# Reading a Charged Groove: An Antibody Against HspQ

How does one protein hold a surface that is greasy in one place and charged in the next? This site posed that problem. Aromatic and aliphatic side chains lay beside lysine, arginine, aspartate and glutamate, so a binder had to bury the first kind and answer the second with the right charges.

The target was HspQ, a bacterial heat shock protein, and the binder was an antibody Fv with a heavy chain (HC) and a light chain (LC). Structures and binding effects alike were computed with a model, not measured. Residues are numbered sequentially along each chain.

Target, HspQ: MTTMDEKIASFGIGQVIHHREFNYRGVIFDVDAVFQGTEEWFQKNVGVGNPSKEEPWYHVLIDQDGRVAYVAERNLLADDPTEPVEHPLLENFFTGFNGDHYQARQTLN

Starting binder: VH: QVQLVESGPEMRKPGESLKISCKTSGYTLNDYAMAWVRQLPGKGLQWMGIIDPKFNFTRYHPSVQGHVTMSTDSSLTTAYLQWSSLKASDTGIYYCARLNEDPEQPYPFDSWGQGTLVTVSS VL: DIQLTQSPDSLAVSLGERATINCKSSQSAVNRYNGLNRLAWYQHKSGQPPKLLFFWGSNRASGVSDRFSGSGSGTDFTLTIDNLQAEDVALYYCQHWHMSIFNFGQGTKLEIK

## The Site Before Any Edit

In the starting model, HC Phe55 and Phe57 covered the greasy patch: target Phe29, Val68, Pro88, Leu89 and Phe93. The third HC loop ran past target Trp41, Asn45 and Arg67. The light chain faced a more acidic stretch, with Asp63, Asp65, Glu83 and Glu86. This was the first baseline.

## Around Arg67 and the First Light-Chain Loop

The first variant carried four edits: HC Gly26Asn, HC Glu101Phe, LC Arg32Tyr and LC Asn34Tyr. Gly26 sat loosely near target Glu40. Glu101 formed a salt bridge with target Arg67, and Arg32 formed one with target Glu83. Asn34 packed against target Asn23 and Tyr24. Predicted binding was far weaker, and the baseline stood. The model gave no trustworthy placement for the new side chains. Two charged residues had become uncharged aromatics, which probably hurt, though the four edits cannot be separated.

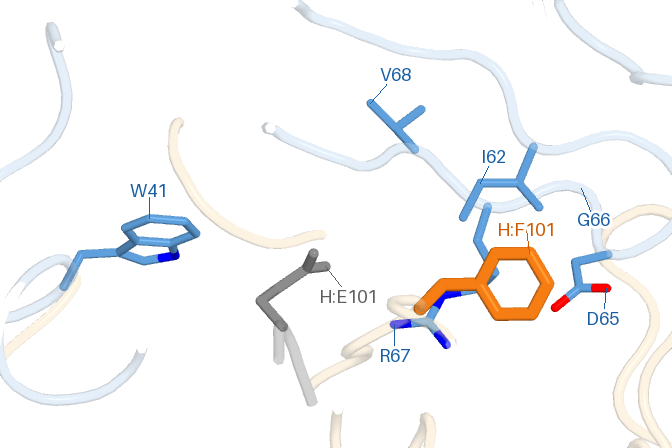
HC Glu101Phe, laid onto the earlier design's pose, near target Trp41, Asp65 and Arg67; the old side chain is gray, the new one orange and the target's residues blue. Dashes in these pictures mark polar contacts in a single prediction; only those that persist from model to model count as bonds in the text.

Next came a single edit, HC Tyr107Phe. It removed one hydroxyl from a side chain that only grazed target Arg67. The variant came out ahead in the prediction and became the new baseline. Phe107 itself held no steady contact. Elsewhere, LC His98 gained a hydrogen bond to target Glu86, while LC Asn31 lost one to target Asp65. Those shifts do not clearly explain the gain.

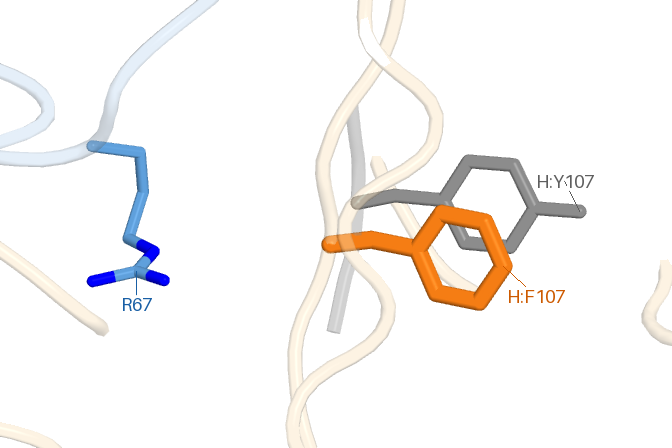
HC Tyr107Phe beside target Arg67.

The following variant paired LC Val30Phe with LC Tyr33Val. Val30 lay loosely near target Gln64. Tyr33 did more: it packed on target Arg25, hydrogen-bonded to target Glu83 and made a backbone hydrogen bond to target Asn23. What happens when the aromatic ring moves from one position to the other? Predicted binding fell far behind the baseline, which was kept. No reliable contacts could be read for either new residue. Valine has neither a ring nor a hydroxyl, so the loss of Tyr33 may have mattered, but Val30Phe could have contributed.

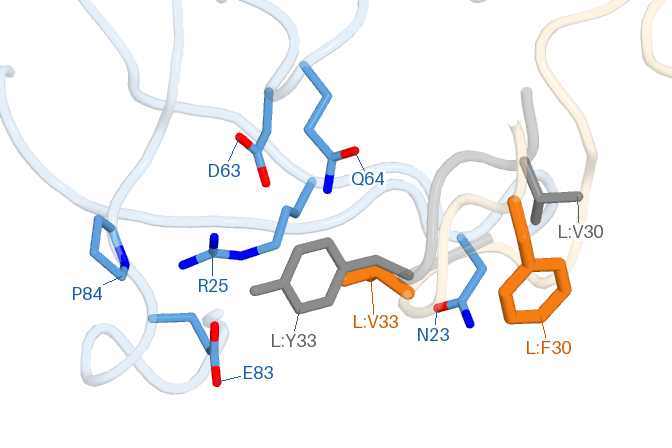
LC Tyr33Val and LC Val30Phe near target Asn23, Arg25, Gln64 and Glu83.

## The Third Light-Chain Loop, Along Gln64 and Asp65

LC Met99 paired backbone to backbone with target Gln64 and Asp65, while its side chain packed on target Glu86, His87 and Pro88. The edit Met99Ile kept the side chain greasy but branched it close to the backbone. The computed result was much weaker binding, and the baseline was unchanged. The model no longer placed this residue with confidence. Isoleucine's bulk near the backbone may have suited the paired strand poorly, though without a dependable pose that remains a guess.

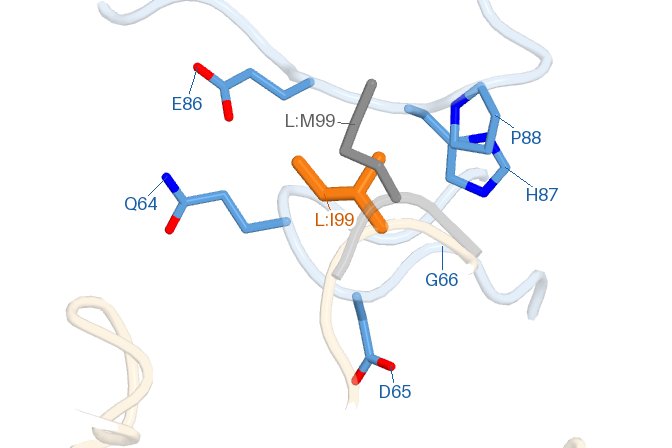
LC Met99Ile near target Gln64, Asp65, Glu86, His87 and Pro88.

At the same position, Met99Phe offered a flat aromatic ring in place of the flexible methionine, with the same contacts at stake. This variant also trailed the baseline by a wide margin in the prediction and was not carried forward. Again there was no reliable placement to interpret. The larger, more rigid ring may simply have fitted badly.

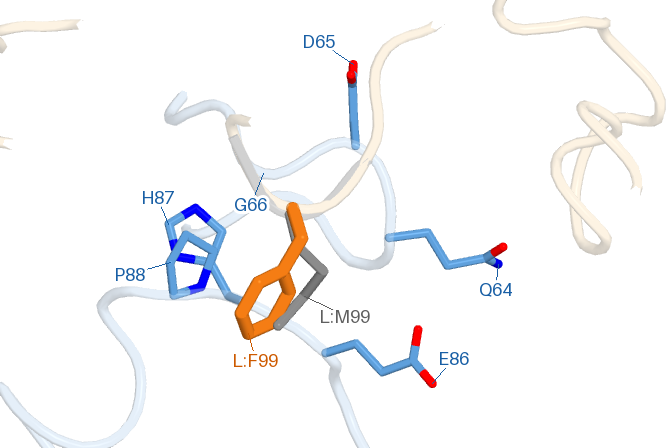
LC Met99Phe near target Gln64, Asp65, Glu86, His87 and Pro88.

Two edits then came together, HC Arg59Tyr and LC Trp97His. Arg59 only skimmed target Pro88, whereas Trp97 both packed on target Asp65 and hydrogen-bonded to it. The modelled binding was far weaker, so the baseline held. Neither new side chain settled into a dependable position. Histidine is smaller than tryptophan and covers less surface, a likely cost at Asp65, but this pair alone could not assign the blame.

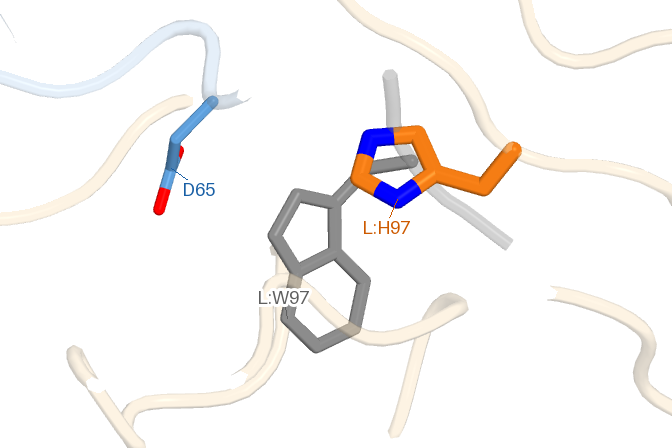
LC Trp97His beside target Asp65.

## From Arg25 to Trp41 and Back to Asp65

LC Tyr33 returned with a gentler edit, Tyr33Phe, which kept the ring and removed only the hydroxyl. At risk were the packing on target Arg25 and the hydrogen bonds to target Asn23 and Glu83. Predicted binding was essentially level with the baseline, which stayed in place. Phe33 still packed on Arg25 and now also on Glu83, but neither hydrogen bond remained. HC Pro103 gained packing on target Tyr24, and HC Glu101 lost its salt bridge with target Arg67. Retaining the aromatic ring probably preserved most of what this position offered.

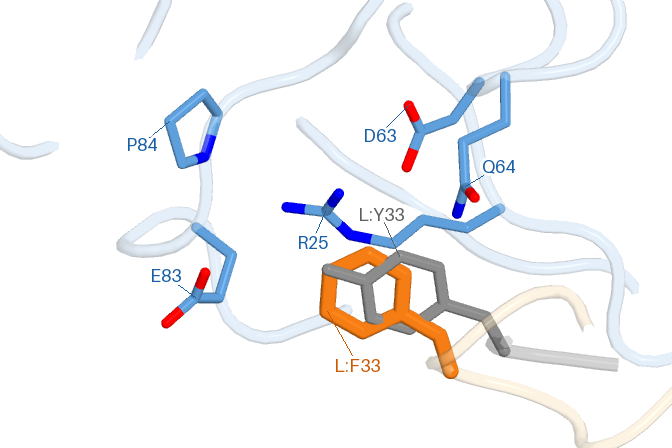
LC Tyr33Phe near target Arg25, Asp63 and Glu83.

HC Pro103 packed on target Trp41. The edit Pro103Glu put a negative charge against that aromatic surface. Would it be punished? The prediction showed no real difference, and the baseline remained. Glu103 touched target Trp41 and Asn45 only lightly. Around it, HC Asp52 formed a salt bridge with target Arg67, HC Gln105 packed on target Tyr24, and LC Asn31 hydrogen-bonded to target Asp65, while LC His98 lost its bond to target Glu86. These gains and losses may have balanced, which would make position 103 fairly tolerant.

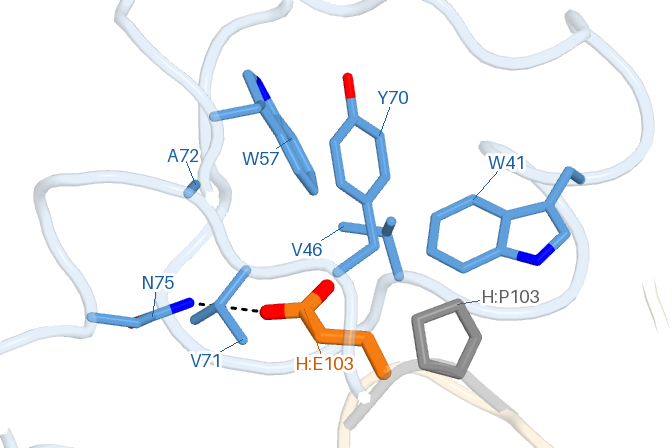
HC Pro103Glu near target Trp41, Tyr70 and Val71.

LC His98 packed on target Gln64 and hydrogen-bonded to target Glu86. His98Tyr exchanged one polar aromatic residue for another. The variant was about even with the baseline in predicted binding, so nothing was carried forward. Tyr98 kept both contacts, which fits the flat result. HC Glu101 lost its salt bridge with target Arg67, as it had with Tyr33Phe, again without a visible penalty.

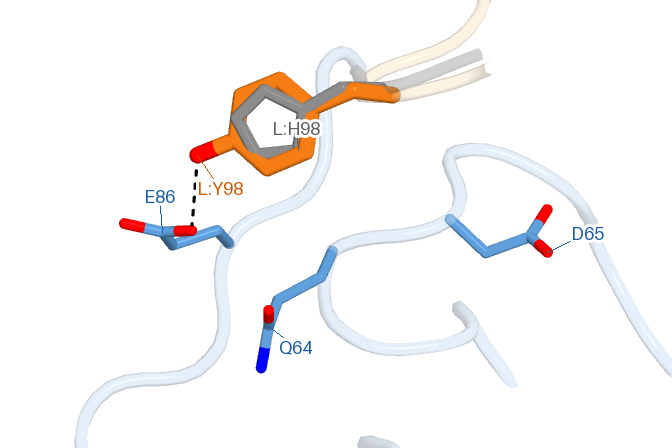
LC His98Tyr near target Gln64, Asp65 and Glu86.

LC Trp97Asn tested tryptophan's place on its own. The old residue packed on target Asp65 and hydrogen-bonded to it; asparagine could still form hydrogen bonds but had no ring. Predicted binding was weaker, and the baseline stayed. Asn97 had no dependable placement. Its smaller, non-aromatic side chain probably could not replace tryptophan's coverage.

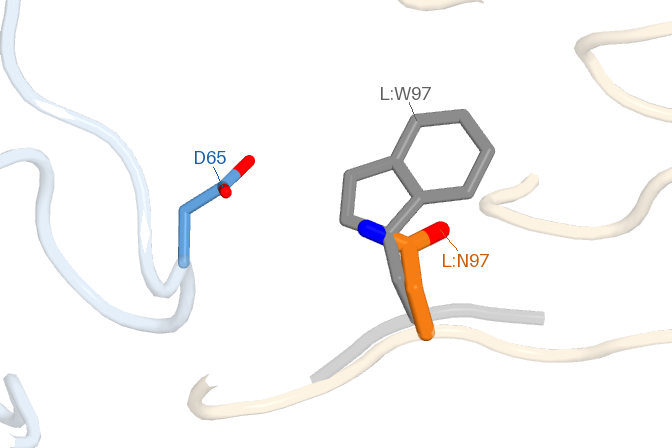
LC Trp97Asn beside target Asp65.

## The Third Heavy-Chain Loop, Near Lys44 and Asn45

The next variant combined HC Ile50Leu, HC Pro103Ile, LC Asn34Asp and LC Phe102Tyr. Ile50 and Phe102 each sat loosely near target Arg67, Pro103 packed on target Trp41, and Asn34 packed on target Asn23. The prediction put this variant far ahead, and all four edits entered the new baseline.

Leu50 and Tyr102 still only brushed Arg67, and Ile103 lightly touched target Asn45. Asp34 packed on target Asn23 and Tyr24. The striking changes involved unedited residues: HC Asp102 formed a salt bridge with target Lys44 and a backbone hydrogen bond to Asn45, and the backbone of HC Glu101 bonded to Trp41. HC Glu104 lost its packing on target Phe22. The new pairing of opposite charges at Lys44 probably helped, but no single edit can claim the gain.

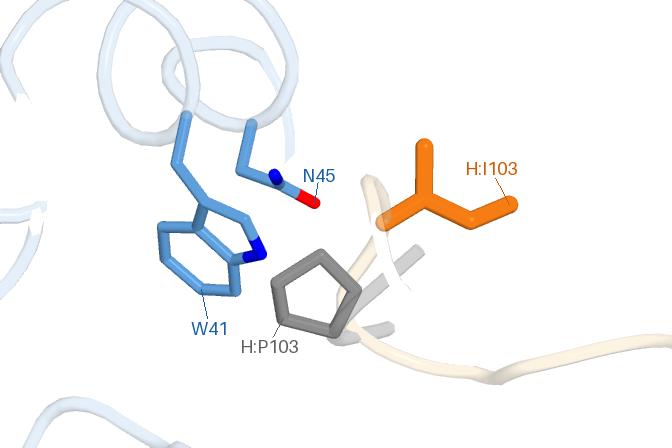
HC Pro103Ile near target Trp41 and Asn45, with the earlier binder laid onto the newer pose.

## Light-Chain Charges at Asp65 and Glu83

LC Asn31Arg and LC Arg38Pro came as a pair. The side chain of Asn31 hydrogen-bonded to the backbone of target Asp63 and to target Asp65. Arg38 packed on Asp65 and formed a salt bridge with it. In effect, the positive charge moved from 38 to 31. Predicted binding dropped far below the baseline, which was retained.

Arg31 did form a salt bridge with Asp65, but Pro38 had no steady contact. HC Ile103 gained packing on target Tyr24, and HC Glu104 on target Phe22. In exchange, the backbone bonds from HC Glu101 to target Trp41, and from HC Asp102 and Glu104 to target Asn45, disappeared. A relocated charge apparently did not make up for those losses, though the two edits remain entangled.

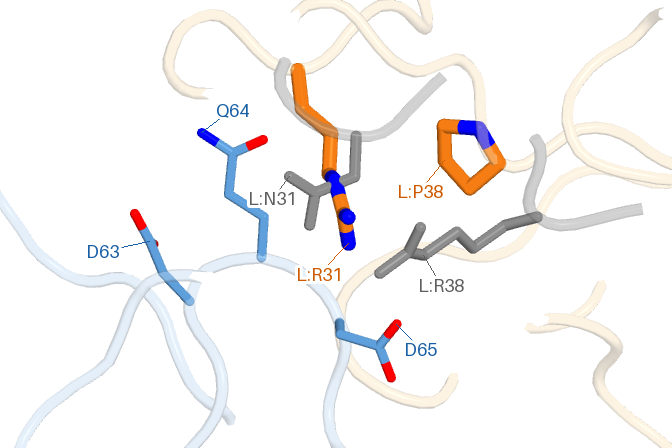
LC Asn31Arg and LC Arg38Pro near target Asp63, Gln64 and Asp65.

LC Arg32Lys was a subtler question. Arg32 formed a salt bridge with target Glu83, and lysine carries the same positive charge. Was charge enough? The variant came out behind in the prediction, and the baseline kept its arginine. Lys32 still made the salt bridge, so the listed contact does not explain the drop. Arginine's broader head group can form more hydrogen bonds than lysine's, which may account for the preference.

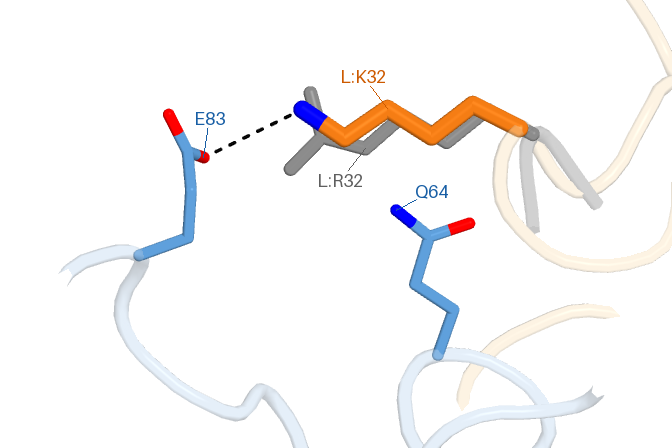
LC Arg32Lys near target Gln64 and Glu83.

## Both Third Loops at Once

Four edits came next: HC Leu99Ser, HC Asp102Glu, HC Glu104Asp and LC Ser100Gly. Leu99 packed on target Arg67. Asp102 packed on target Lys44, held a salt bridge with it and made a backbone hydrogen bond to target Asn45. Glu104 hydrogen-bonded to target His19, packed on target Val71 and made its own backbone bond to Asn45. Ser100 paired through its backbone with target Asp65, and its side chain bonded to the backbone of target Gly66.

The model predicted far weaker binding, leaving the baseline as it was. Ser99 gained a hydrogen bond to Arg67, and Asp104 kept His19 and Asn45 while adding target Phe22 and Tyr24. Glu102, however, only lightly touched Lys44 and Asn45, and Gly100 kept just the backbone pairing. HC Asp31 and Lys54 found new contacts, while HC Phe57 lost target Pro88 and HC Glu101 lost target Trp41. The missing Lys44 salt bridge is a plausible cause, but this variant could not isolate it.

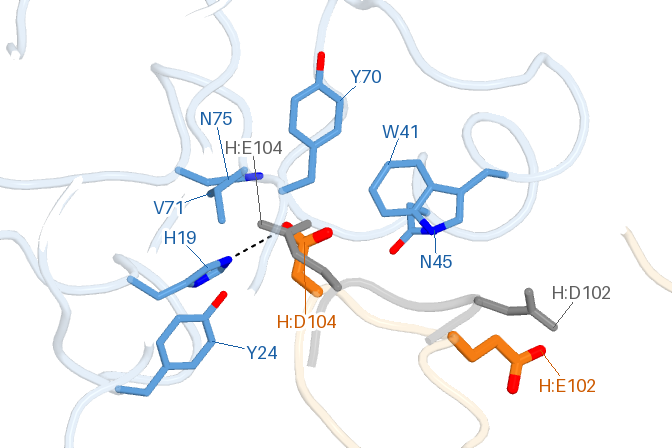
HC Glu104Asp and HC Asp102Glu near target His19, Trp41, Asn45 and Val71.

The next variant joined HC Ile103Thr, LC Tyr33Phe, LC Met99Phe and LC Tyr102Lys. Ile103 grazed target Asn45, and Tyr102 grazed target Arg67. Tyr33 packed on target Arg25 and Asp63 and hydrogen-bonded to Arg25 and Glu83. Met99 had its familiar backbone pairing and its packing on target Glu86, His87 and Pro88.

Predicted binding was again much weaker, and none of these edits was kept. Phe33 still packed well, and Thr103 made only light contacts. Phe99 packed on Glu86 but lost the backbone pairing, and Lys102 held nothing steadily. Gains by HC Phe107, LC Asn31 and LC Trp97 did not offset this; HC Phe55 also lost target Val68, and HC Asp102 lost its backbone bond to Asn45. The lost pairing at 99 may have weighed heavily, within a mixed result.

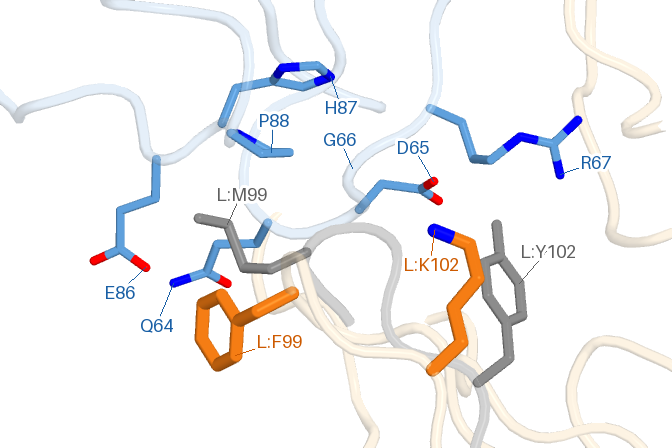
LC Met99Phe and LC Tyr102Lys near target Gln64, Asp65, Arg67 and Glu86.

HC Asp52Tyr and LC Met99Asn were then tried together. Asp52 formed a salt bridge with target Arg67, so that edit gave up a charge pair. Met99Asn replaced a greasy side chain with a polar one beside Gln64 and Glu86. The variant came out ahead in the prediction, and both edits joined the new baseline.

Tyr52 lay loosely among target Gly66, Arg67, Val68 and Leu89. Asn99 kept both backbone pairings, packed on Gln64 and hydrogen-bonded to Glu86. HC Asn100 gained a backbone hydrogen bond to Arg67, and HC Glu104 exchanged target Val71 for Phe22. Asparagine's polarity seems well matched to its neighbors, though Asp52Tyr may share the credit.

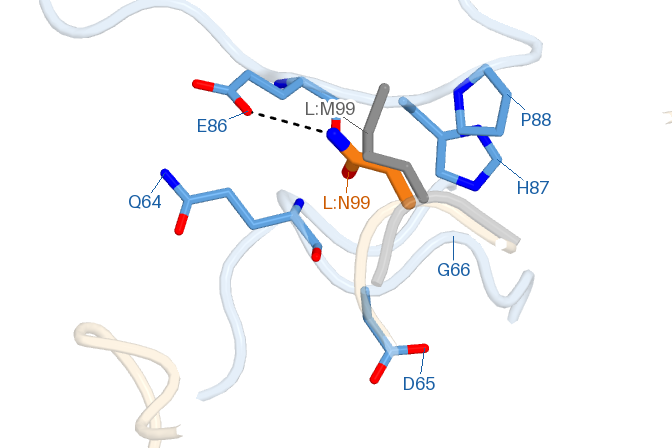
LC Met99Asn near target Gln64, Asp65, Glu86 and His87.

LC Ser100Gly then stood alone. It removed only a small side chain, the one that hydrogen-bonded to the backbone of target Gly66, beside a backbone pairing with target Asp65. Predicted binding was far weaker, and the baseline kept its serine. Gly100 merely brushed Asp65, Gly66 and Pro88. HC Phe55, LC His98 and LC Asn99 picked up new contacts, but Phe55 lost target Val68, and HC Glu101 lost both Trp41 and Arg67. Glycine has no side chain to make the Gly66 bond, and its flexibility may have loosened the pairing too.

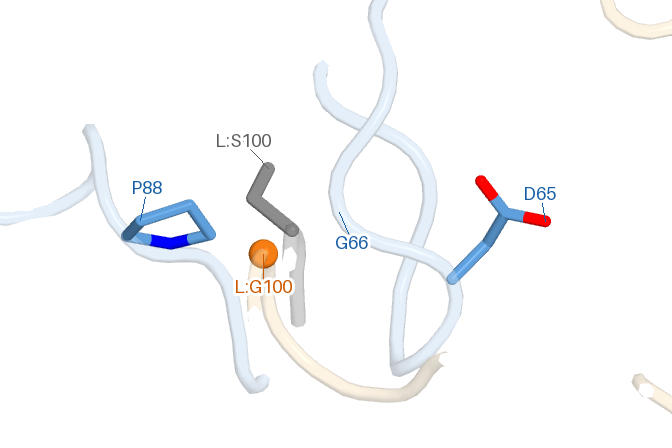
LC Ser100Gly near target Asp65, Gly66 and Pro88.

## The Whole Interface, and What It Asks For

The best design overall was the baseline carrying HC Asp52Tyr and LC Met99Asn on top of the earlier gains. Its predicted binding was far stronger than the starting binder's.

Final binder: VH: QVQLVESGPEMRKPGESLKISCKTSGYTLNDYAMAWVRQLPGKGLQWMGLIYPKFNFTRYHPSVQGHVTMSTDSSLTTAYLQWSSLKASDTGIYYCARLNEDIEQPFPFDSWGQGTLVTVSS VL: DIQLTQSPDSLAVSLGERATINCKSSQSAVNRYDGLNRLAWYQHKSGQPPKLLFFWGSNRASGVSDRFSGSGSGTDFTLTIDNLQAEDVALYYCQHWHNSIYNFGQGTKLEIK

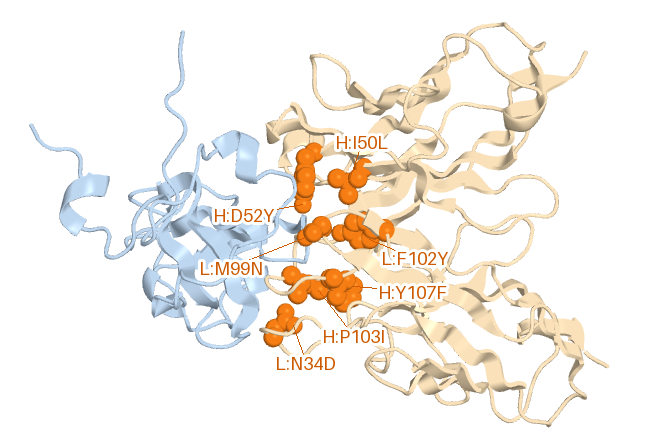
The whole final complex, with the target pale blue, the binder pale orange and the side chains that differ from the start shown as orange spheres.

The predictions favored a binder that treats this site as two neighborhoods. On the greasy side, HC Phe55 and Phe57 covered target Phe29, Val68, Pro88, Leu89 and Phe93. Neither was ever edited, so their importance is inferred from contacts alone. Nearby, HC Asp102 answered Lys44 with a negative charge, and HC Glu104 reached His19. Lengthening the first and shortening the second coincided with a large predicted loss, but in mixed company.

On the light chain, the clearest evidence came from single edits. Position 100 favored serine over glycine, position 97 favored tryptophan over asparagine, and position 32 favored arginine even over lysine. Position 99 wanted a side chain compatible with the backbone pairing to Gln64 and Asp65: isoleucine and phenylalanine fared badly, while asparagine did well alongside HC Asp52Tyr. Position 33 tolerated phenylalanine in place of tyrosine, so an aromatic ring appears to be its main need. Position 98 accepted histidine or tyrosine, and keeping Asn31 and Arg38 near Asp63 and Asp65 looks prudent.

HC position 103 was forgiving, and HC Tyr107Phe helped for reasons the contacts leave open. What the predictions advise against is trimming the light chain's small polar contacts, putting bulky greasy groups at LC 99, or assuming that a matching charge is a matching side chain.